The surface this nanobody covers is a patch of beta strands and adjoining loops, rich in tyrosines and dotted with a phenylalanine, a leucine and several polar or acidic side chains. It belongs to a bulb-type lectin domain-containing protein from Nostoc.

Target sequence: MLYTGEYLFAATNQYLISPNGVYKAIQQSDGNFVLYADSTPLWASNVLDTSVYYTLMQTDCNLVSYNYSETPVWASNTAGLGSNCRLEVQNNGNLVIYTDSNVPVWATNTNR

Starting nanobody: QVQLVESGGGLVQAGDSLRLSCAASGRTVSFPIMGWFRQAPGKERERVASIISADGSTDYADSVKGRFTISRDNAKRTLYLQMNTLKPEDTAVYYCAARGPSGKLYWGQGTQVTVSS

Co-folded model of the target and the binder:
């Protein structure tokens, strides 16, 4: 899970993984944030700007990708929908942002 | 409340070195990423260097690679930029920047670096 205030850095292809090991959400070094089932892409941010530096789970519950110039290039657009939010890769292949009250506020809807 | 304060700018000759410092003060806000930016007259602000606090990884603009070194002293909450082999095109106001967990980008007030030929 990616908790509030935590980062995924693109340069090292940092990722989240489902507990069963099948699904990975990867902040790739090319800038794209991609959900995989093994090697098969299920969802992507489709960021065209390959200068993405990191993706941050913010205290306002917005998940935001910033480039090396510190300009936002992608967001979940969930600002203000909760507090202490987390991003979770689930065993069913869904990628979901939950509030601290377990309310889903964003999802890829890639669940099986 | 967090403040970033730069120091160490000045007037130097081409080929000289300068070391910029950025002191972070205020509450204990963790900054996983800090960096230096610069703005020359009539130009947009540009990235110079950045550092990731967790592993010390650095990244540099091509124009400064091999000449500038970013570093951090966690005990002093101080960010540094060592600038060697300075050129007239390095003349700019230099800014320290850090992104907090809210997504807020904190900026210093800037320090002038002027490199004469």
């Amino acid at each position: 899970m990616l908790y509030t205030g935590e980062y995924l850095f693109a340069a090292t292809n940092q990722y989240l993984i489902s507990p069963n090991g099948v699904y990975k959400a990867i902040q790739q070094s090319d800038g794209n944030f991609v959900l995989y089932a093994d090697s098969t892409p299920l969802w992507a941010s489709n960021v065209l700007d390959t200068s993405v530096y990191y993706t941050l789970m913010q205290t306002d519950c917005n998940l935001v990708s910033y480039n090396y110039s510190e300009t936002p290039v992608w967001a979940s657009n969930t600002a203000g929908l909760g507090s202490n939010c987390r991003l979770e890769v689930q065993n069913n292949g869904n990628l979901v942002i939950y509030t601290d009250s377990n309310v889903p506020v964003w999802a890829t809807n890639t669940n099986r | 409340q967090v403040q970033l304060v730069e120091s160490g700018g000045g007037l130097v000759q081409a080929g000289d070195s300068l070391r910029l410092s950025c002191a972070a003060s205020g509450r204990t806000v963790s900054f996983p990423i800090m960096g230096w930016f610069r703005q020359a007259p009539g130009k947009e602000r540009e990235r110079v260097a950045s550092i990731i606090s967790a592993d010390g990884s650095t990244d540099y603009a091509d124009s400064v690679k091999g000449r500038f070194t970013i570093s951090r002293d966690n005990a002093k909450r101080t960010l540094y930029l060592q600038m060697n082999t300075l050129k007239p095109e390095d003349t700019a106001v230099y800014y320290c920047a850090a992104r907090g967990p809210s997504g807020k980008l904190y900026w210093g007030q800037g320090t002038q670096v002027t490199v004469s030929s």

Residues are numbered sequentially along each chain, not by an antibody scheme. Every structure and binding outcome here is computed rather than measured. Each mutant is built on the best design so far, called the template, and compared with it. Swaps are always in the binder.

## Mutant 1: Pro101 to Met, Ser102 to Phe

In CDR3, Pro101 shares a backbone hydrogen bond with target Thr59, while Ser102 grazes target Gln58 and Thr59. How does this pair of swaps rate?

Result: Very harmful to predicted binding.

No reliable bound arrangement emerges. The loop may struggle with the extra bulk, but neither swap can be blamed individually.

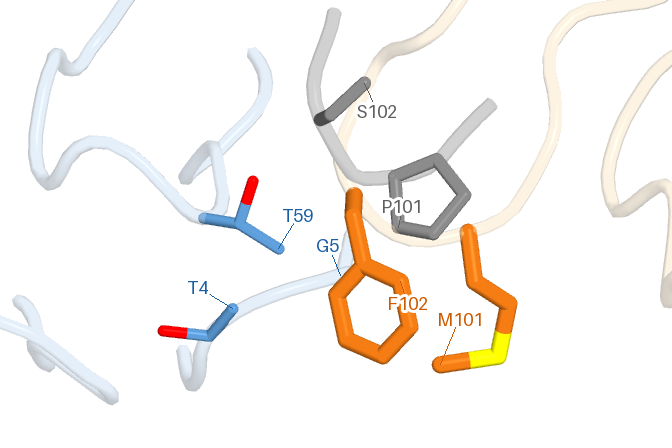
Pro101 to Met and Ser102 to Phe, with old side chains gray, new ones orange, and target Thr4, Gly5 and Thr59 blue. Each close-up shows one of several predicted models, with close polar atoms joined by dashes; some don't hold up in repeat predictions, and the text doesn't count them.

## Mutant 2: Ser50 to Thr

Ser50 in CDR2 rests against target Tyr53 and hydrogen-bonds to it. Should threonine be considered a downgrade?

Result: Yes, a predicted downgrade.

The binder's placement becomes uncertain. Threonine keeps a hydroxyl, so its extra methyl group may be crowding a tight spot.

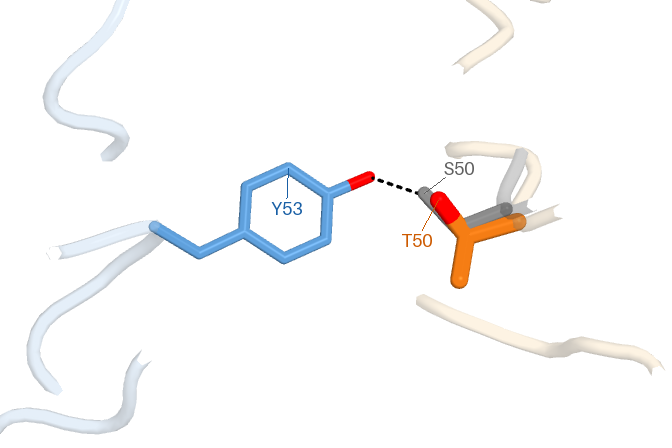
Ser50 to Thr beside target Tyr53.

## Mutant 3: Asp59 to Gly, Arg99 to His

Asp59 in CDR2 touches target Tyr68. Arg99 in CDR3 hydrogen-bonds to target Tyr7, Tyr54 and the Glu70 backbone, lies against Tyr54 and Tyr66, and forms a salt bridge with Glu70. Do these swaps affect binding?

Result: They seem to: modelled binding weakens sharply.

There is no convincing complex. Shorter and mostly neutral, histidine probably cannot maintain arginine's network, though losing Asp59 may also matter.

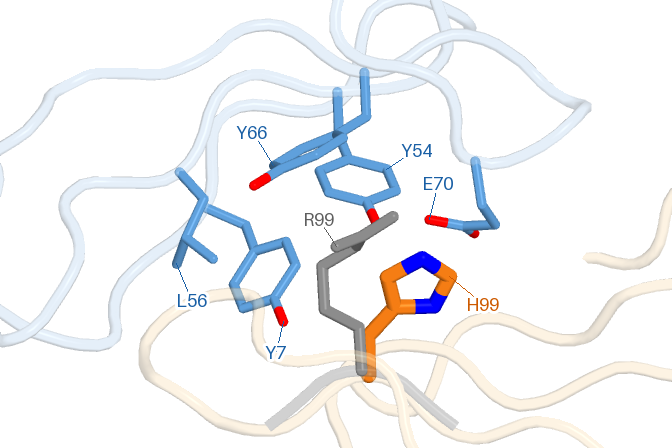
Arg99 to His, overlaid on the template's pose, with target Tyr7, Tyr54, Tyr66 and Glu70.

## Mutant 4: Gly103 to Ser

Gly103 in CDR3 only brushes target Leu56, Gln58 and Tyr66. Does serine give better affinity than the template has?

Result: No, much poorer predicted affinity.

The binder cannot be placed with confidence. Such faint contacts hardly explain the loss, but glycine may permit a loop shape that other residues resist.

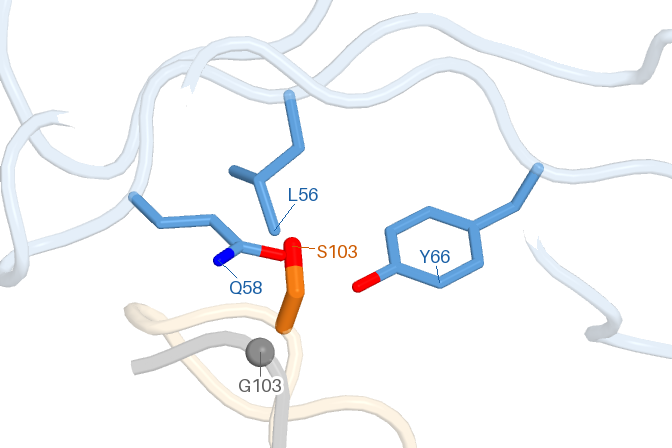
Gly103 to Ser, overlaid on the template's pose, with target Leu56, Gln58 and Tyr66.

## Mutant 5: Leu105 to Asn

Leu105 in CDR3 leans on target Glu70. Is asparagine a gain, a loss or a wash?

Result: A large predicted loss.

No dependable pose remains. Leucine may cover the carbon stem of Glu70 and shelter its salt bridge, a job poorly suited to a polar amide.

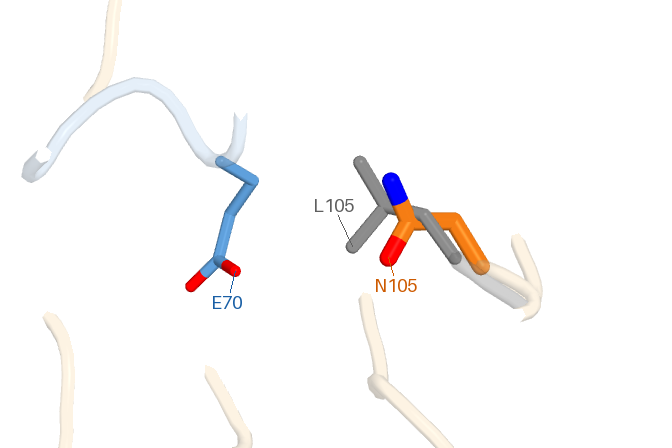
Leu105 to Asn beside target Glu70.

## Mutant 6: Ser50 to Glu

The template still has Ser50 and its hydrogen bond to target Tyr53. How does glutamate rate here?

Result: Harmful, according to the prediction.

The way the chains meet is left unresolved. Threonine and glutamate are both larger than serine, which suggests limited room, and the new charge may add to the cost.

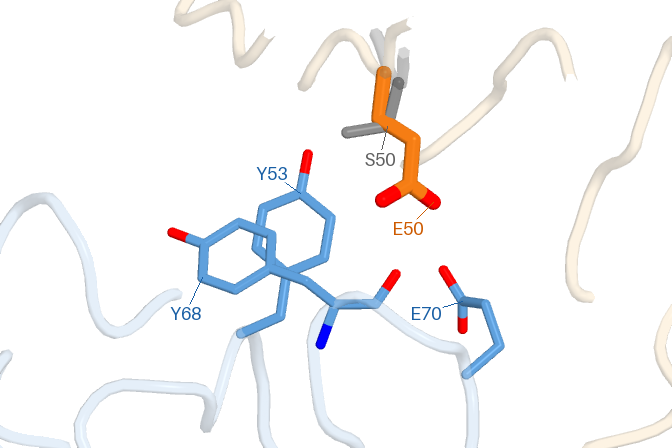
Ser50 to Glu with target Tyr53, Tyr68 and Glu70.

## Mutant 7: Arg99 to Gln

This time Arg99, which links target Tyr7, Tyr54, Tyr66 and Glu70, changes alone. Is glutamine a downgrade?

Result: Yes, a steep one in computed binding.

The mutant finds no trustworthy pose. Glutamine can hydrogen-bond but lacks arginine's reach and positive charge, so the salt bridge is a likely casualty.

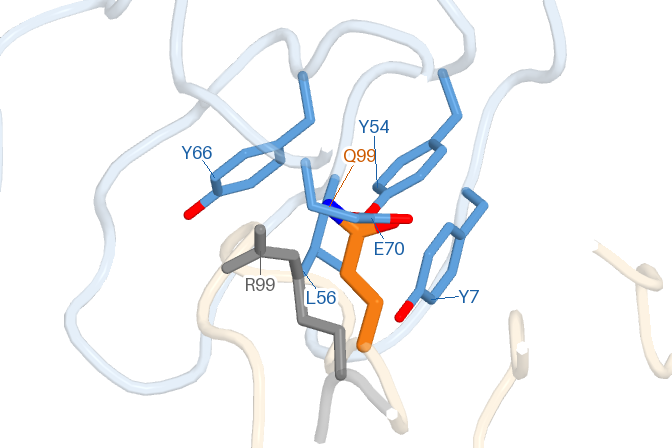
Arg99 to Gln, overlaid on the template's pose, with target Tyr7, Tyr54, Tyr66 and Glu70.

## Mutant 8: Ile33 to Ser, Ser50 to Gly

Ile33 in CDR1 nestles against target Tyr7, Phe9 and Tyr54, and Ser50 bonds to target Tyr53. Does shrinking both affect binding?

Result: It doesn't appear to. Predicted binding is about equal, and the template stays.

Ser33 keeps only Tyr54 of those three rings but hydrogen-bonds to target Glu70, while Gly50 scarcely reaches Tyr53. Binder Arg47 gains hydrogen bonds to target Tyr53 and the Tyr68 backbone, Pro32 meets target Leu56, and Arg99 loses its bond to target Tyr7. Gains and losses plausibly cancel.

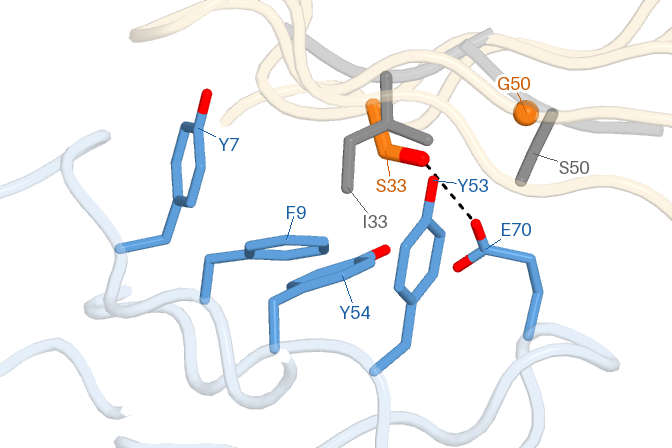
Ile33 to Ser and Ser50 to Gly with target Tyr7, Phe9, Tyr53, Tyr54 and Glu70.

## Mutant 9: Pro32 to Val, Ile52 to Phe

Pro32 in CDR1 contacts target Tyr7, and Ile52 in CDR2 contacts target Phe9. Do these swaps improve affinity?

Result: Yes, far better predicted affinity. This becomes the template.

Val32 touches target Tyr7 and Leu56, and Phe52 reaches target Tyr7, Phe9, Tyr53 and Tyr54. Binder Ser57, Asp59 and Pro101 settle against target Phe9, Tyr53 and Thr59, respectively. Meanwhile, Ile33 gives up target Tyr7 and Phe9, and Arg99 loses its bond to Tyr7. A broad, nonpolar ring probably fills this aromatic cluster better than isoleucine, although the two swaps share the credit.

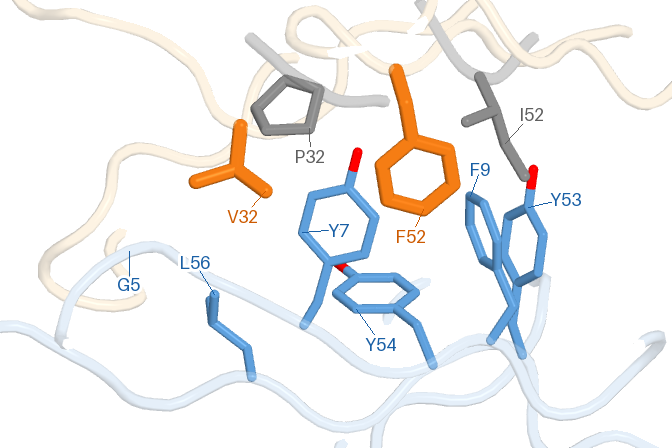
Pro32 to Val and Ile52 to Phe with target Tyr7, Phe9, Tyr53, Tyr54 and Leu56.

## Mutant 10: Arg99 to Thr

In the new template, Arg99 still engages target Tyr54, Tyr66 and Glu70. Quick check on threonine: gain, loss or wash?

Result: A heavy loss in modelled binding.

No clear binding mode survives. Better packing nearby apparently cannot make up for removing the long, charged side chain.

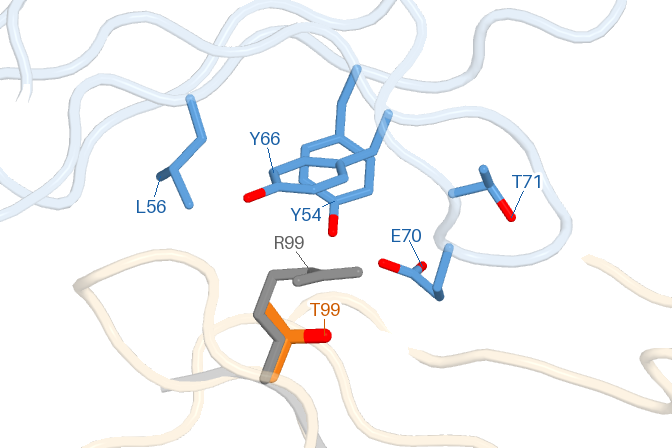
Arg99 to Thr, overlaid on the template's pose, with target Tyr54, Tyr66 and Glu70.

## Mutant 11: Ser57 to Thr, Gly100 to Asp

Ser57 in CDR2 sits against target Phe9, and Gly100 in CDR3 skims target Leu56. How does this pair rate?

Result: Beneficial, by the prediction. Both swaps join the template.

Thr57 keeps the Phe9 contact, Asp100 has no consistent target partner, and Pro101 stops packing against target Thr59. These contacts don't explain the gain or show which swap supplies it.

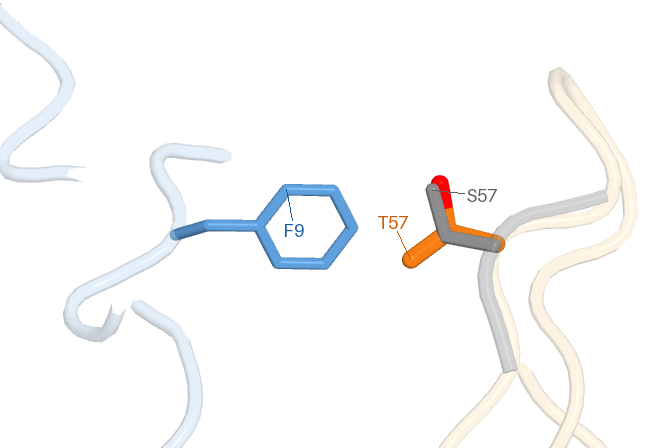
Ser57 to Thr beside target Phe9.

## Mutant 12: Ile33 to Glu, Arg99 to Val

Ile33 now touches target Tyr53, Tyr54 and Glu70. Arg99 hydrogen-bonds to target Tyr54 and Tyr66 and keeps its hold on Glu70. Is this mutant a downgrade?

Result: Yes, a severe predicted downgrade.

The complex is too uncertain to read. Removing a positive charge and adding a negative one near Glu70 could turn attraction into repulsion, though the two effects cannot be separated.

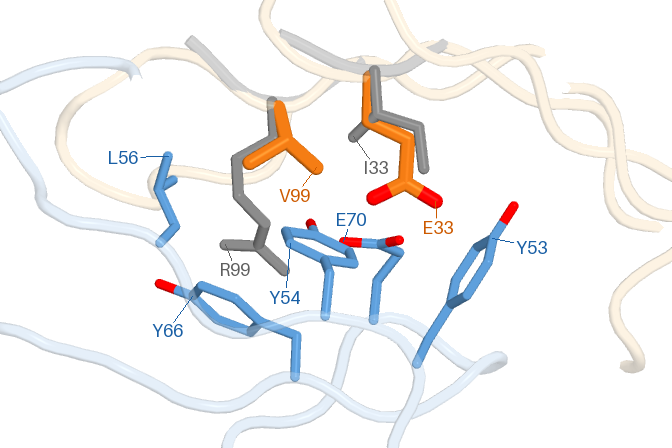
Ile33 to Glu and Arg99 to Val, overlaid on the template's pose, with target Tyr53, Tyr54, Tyr66 and Glu70.

## Mutant 13: Phe52 to His

Phe52 sits among target Tyr7, Phe9, Tyr53 and Tyr54. Does a different ring affect binding?

Result: It seems to: predicted binding weakens greatly.

His52 keeps the first three partners and adds a hydrogen bond to Tyr53, but loses Tyr54. Arg99 also loses its hydrogen bond to target Tyr66. This cluster apparently values a larger, nonpolar ring above an extra polar bond.

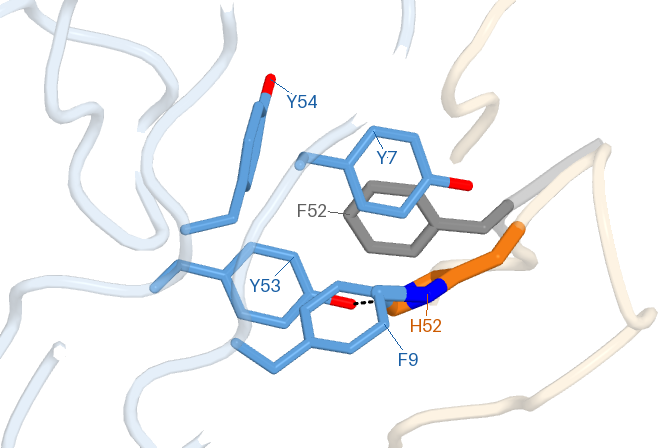
Phe52 to His with target Tyr7, Phe9, Tyr53 and Tyr54.

## Mutant 14: Pro101 to Tyr

Pro101 holds target Thr59 through a hydrogen bond between their backbones. Does tyrosine give better affinity?

Result: Yes, better computed affinity. Tyr101 enters the template.

The backbone bond survives, and Tyr101 also lies against target Gly5. Having no side chain, glycine leaves backbone exposed that a flat ring can cover, which may explain the gain. Proline itself is evidently dispensable here.

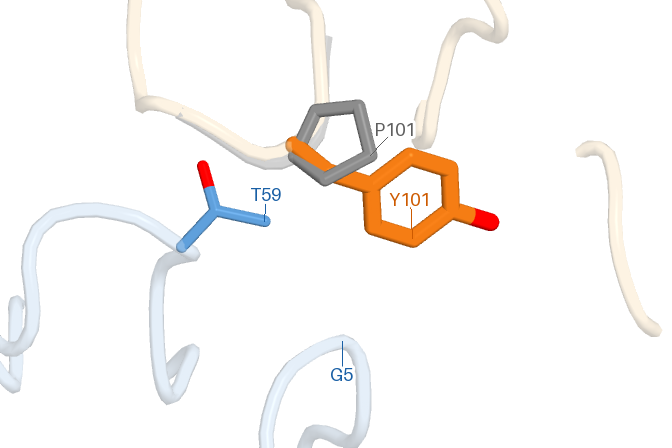
Pro101 to Tyr with target Gly5 and Thr59.

## Mutant 15: Ser50 to Gly, Tyr101 to Gly

Ser50 bonds to target Tyr53, while Tyr101 covers target Gly5 and bonds to Thr59. Are two glycines a gain, a loss or a wash?

Result: A predicted loss.

Gly101 retains the backbone bond, but the Gly5 contact and the Tyr53 hydrogen bond disappear. Other contacts shuffle, with binder Asp59 trading target Tyr68 for Phe9, for example. Either missing side chain could account for the decline.

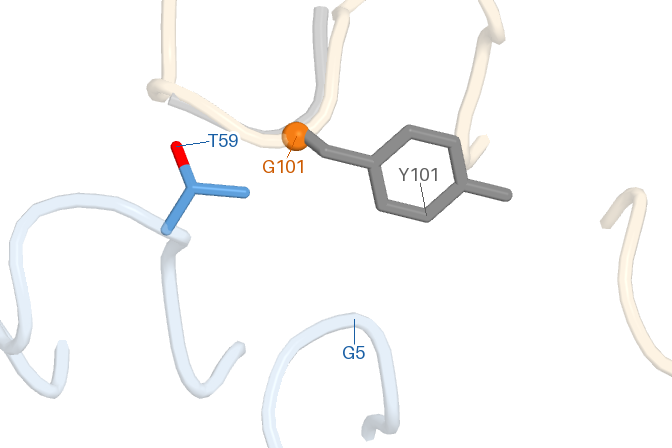
Tyr101 to Gly with target Gly5 and Thr59.

## Mutant 16: Leu105 to Glu

Leu105 still rests on target Glu70. How does glutamate rate in its place?

Result: Harmful to expected binding.

Glu105 makes only glancing contact with Glu70, and Arg99 loses its hydrogen bond to target Tyr54. Like charges may repel, but neutral asparagine also fares badly, so lost nonpolar cover is the likelier common cause.

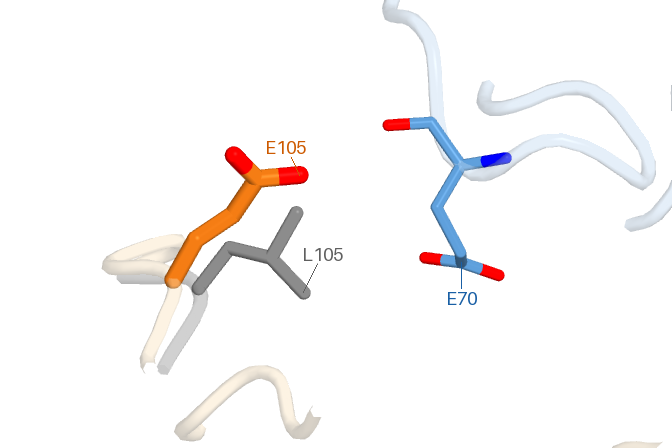
Leu105 to Glu beside target Glu70.

## Mutant 17: Gly103 to Glu

Gly103 now lies at the fringe of target Gln58 and Tyr66. Should glutamate count as a downgrade?

Result: Yes, a modelled downgrade.

Glu103 merely grazes target Gln58, Asp60 and Tyr66. Binder Arg99 and Ser102 lose hydrogen bonds to target Tyr54 and Thr59, respectively, and framework Phe37 leaves target Glu70. As with serine, adding a side chain may distort the loop.

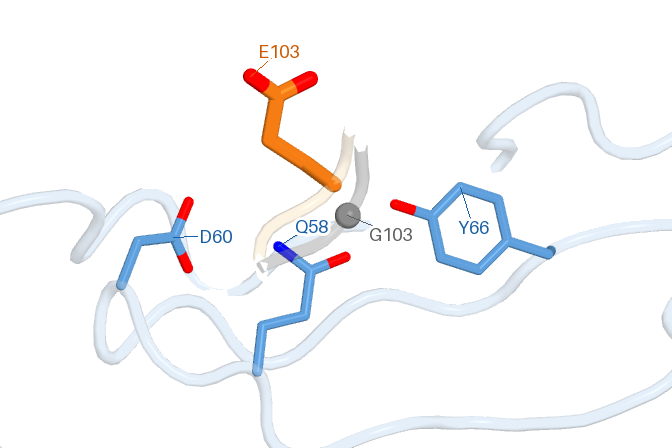
Gly103 to Glu with target Gln58, Asp60 and Tyr66.

## Mutant 18: Ser102 to Thr, Leu105 to Thr

Ser102 now makes backbone hydrogen bonds to target Gln58 and Thr59, and Leu105 covers target Glu70. Do two threonines affect binding?

Result: They seem to: predicted binding weakens.

Thr102 keeps only the Gln58 bond, and Thr105 has no lasting target contact. Binder Phe37 and Asp59 also lose target Glu70 and Tyr68, respectively. The decline fits the other Leu105 swaps, though Thr102 may contribute.

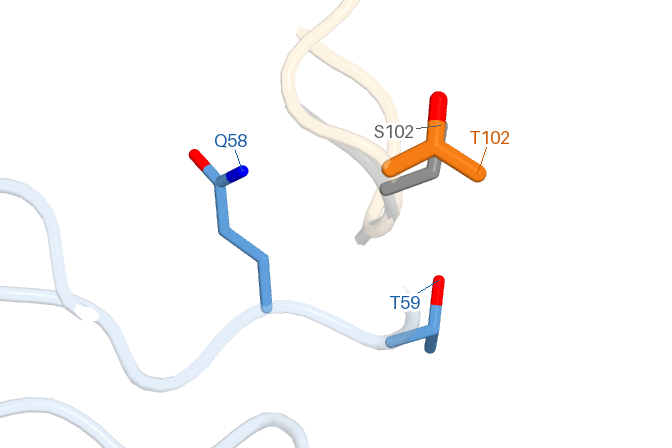
Ser102 to Thr with target Gln58 and Thr59.

## What this target wants

The best design is mutant 14, carrying Pro32 to Val, Ile52 to Phe, Ser57 to Thr, Gly100 to Asp and Pro101 to Tyr. Its interface is confidently modelled, and its predicted binding is far better than the starting nanobody's.

Final sequence: QVQLVESGGGLVQAGDSLRLSCAASGRTVSFVIMGWFRQAPGKERERVASIFSADGTTDYADSVKGRFTISRDNAKRTLYLQMNTLKPEDTAVYYCAARDYSGKLYWGQGTQVTVSS

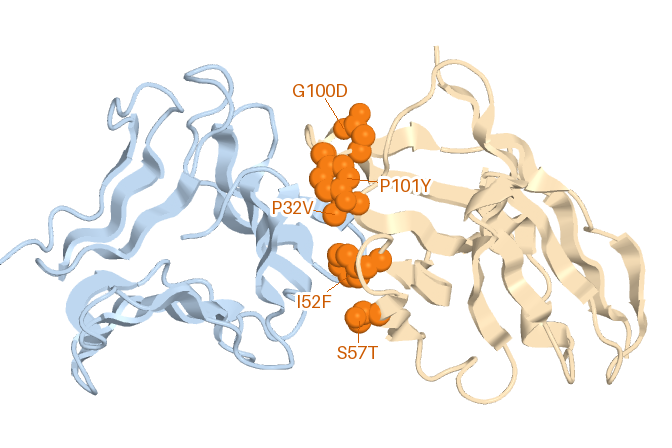
The whole final complex, with the target pale blue, the binder pale orange and the changed side chains as orange spheres.

The predictions favor two anchors on the binder. One is a large, nonpolar ring at position 52, set among target Tyr7, Phe9, Tyr53 and Tyr54. The other is arginine at 99, long enough to reach target Tyr54 and Tyr66 while pairing with Glu70, against which the binder's hydrophobic Leu105 also rests.

Around these anchors, they favor a small residue such as serine at 50, glycine at 103, and a tyrosine at 101 that covers target Gly5 while the CDR3 backbone bonds to target Gln58 and Thr59. Binder Val32, Thr57 and Asp100 come from improved pairs, so their individual value is unknown. The predictions argue against replacing Arg99, enlarging Ser50, adding a side chain at 103, or putting polar residues at 52 or 105.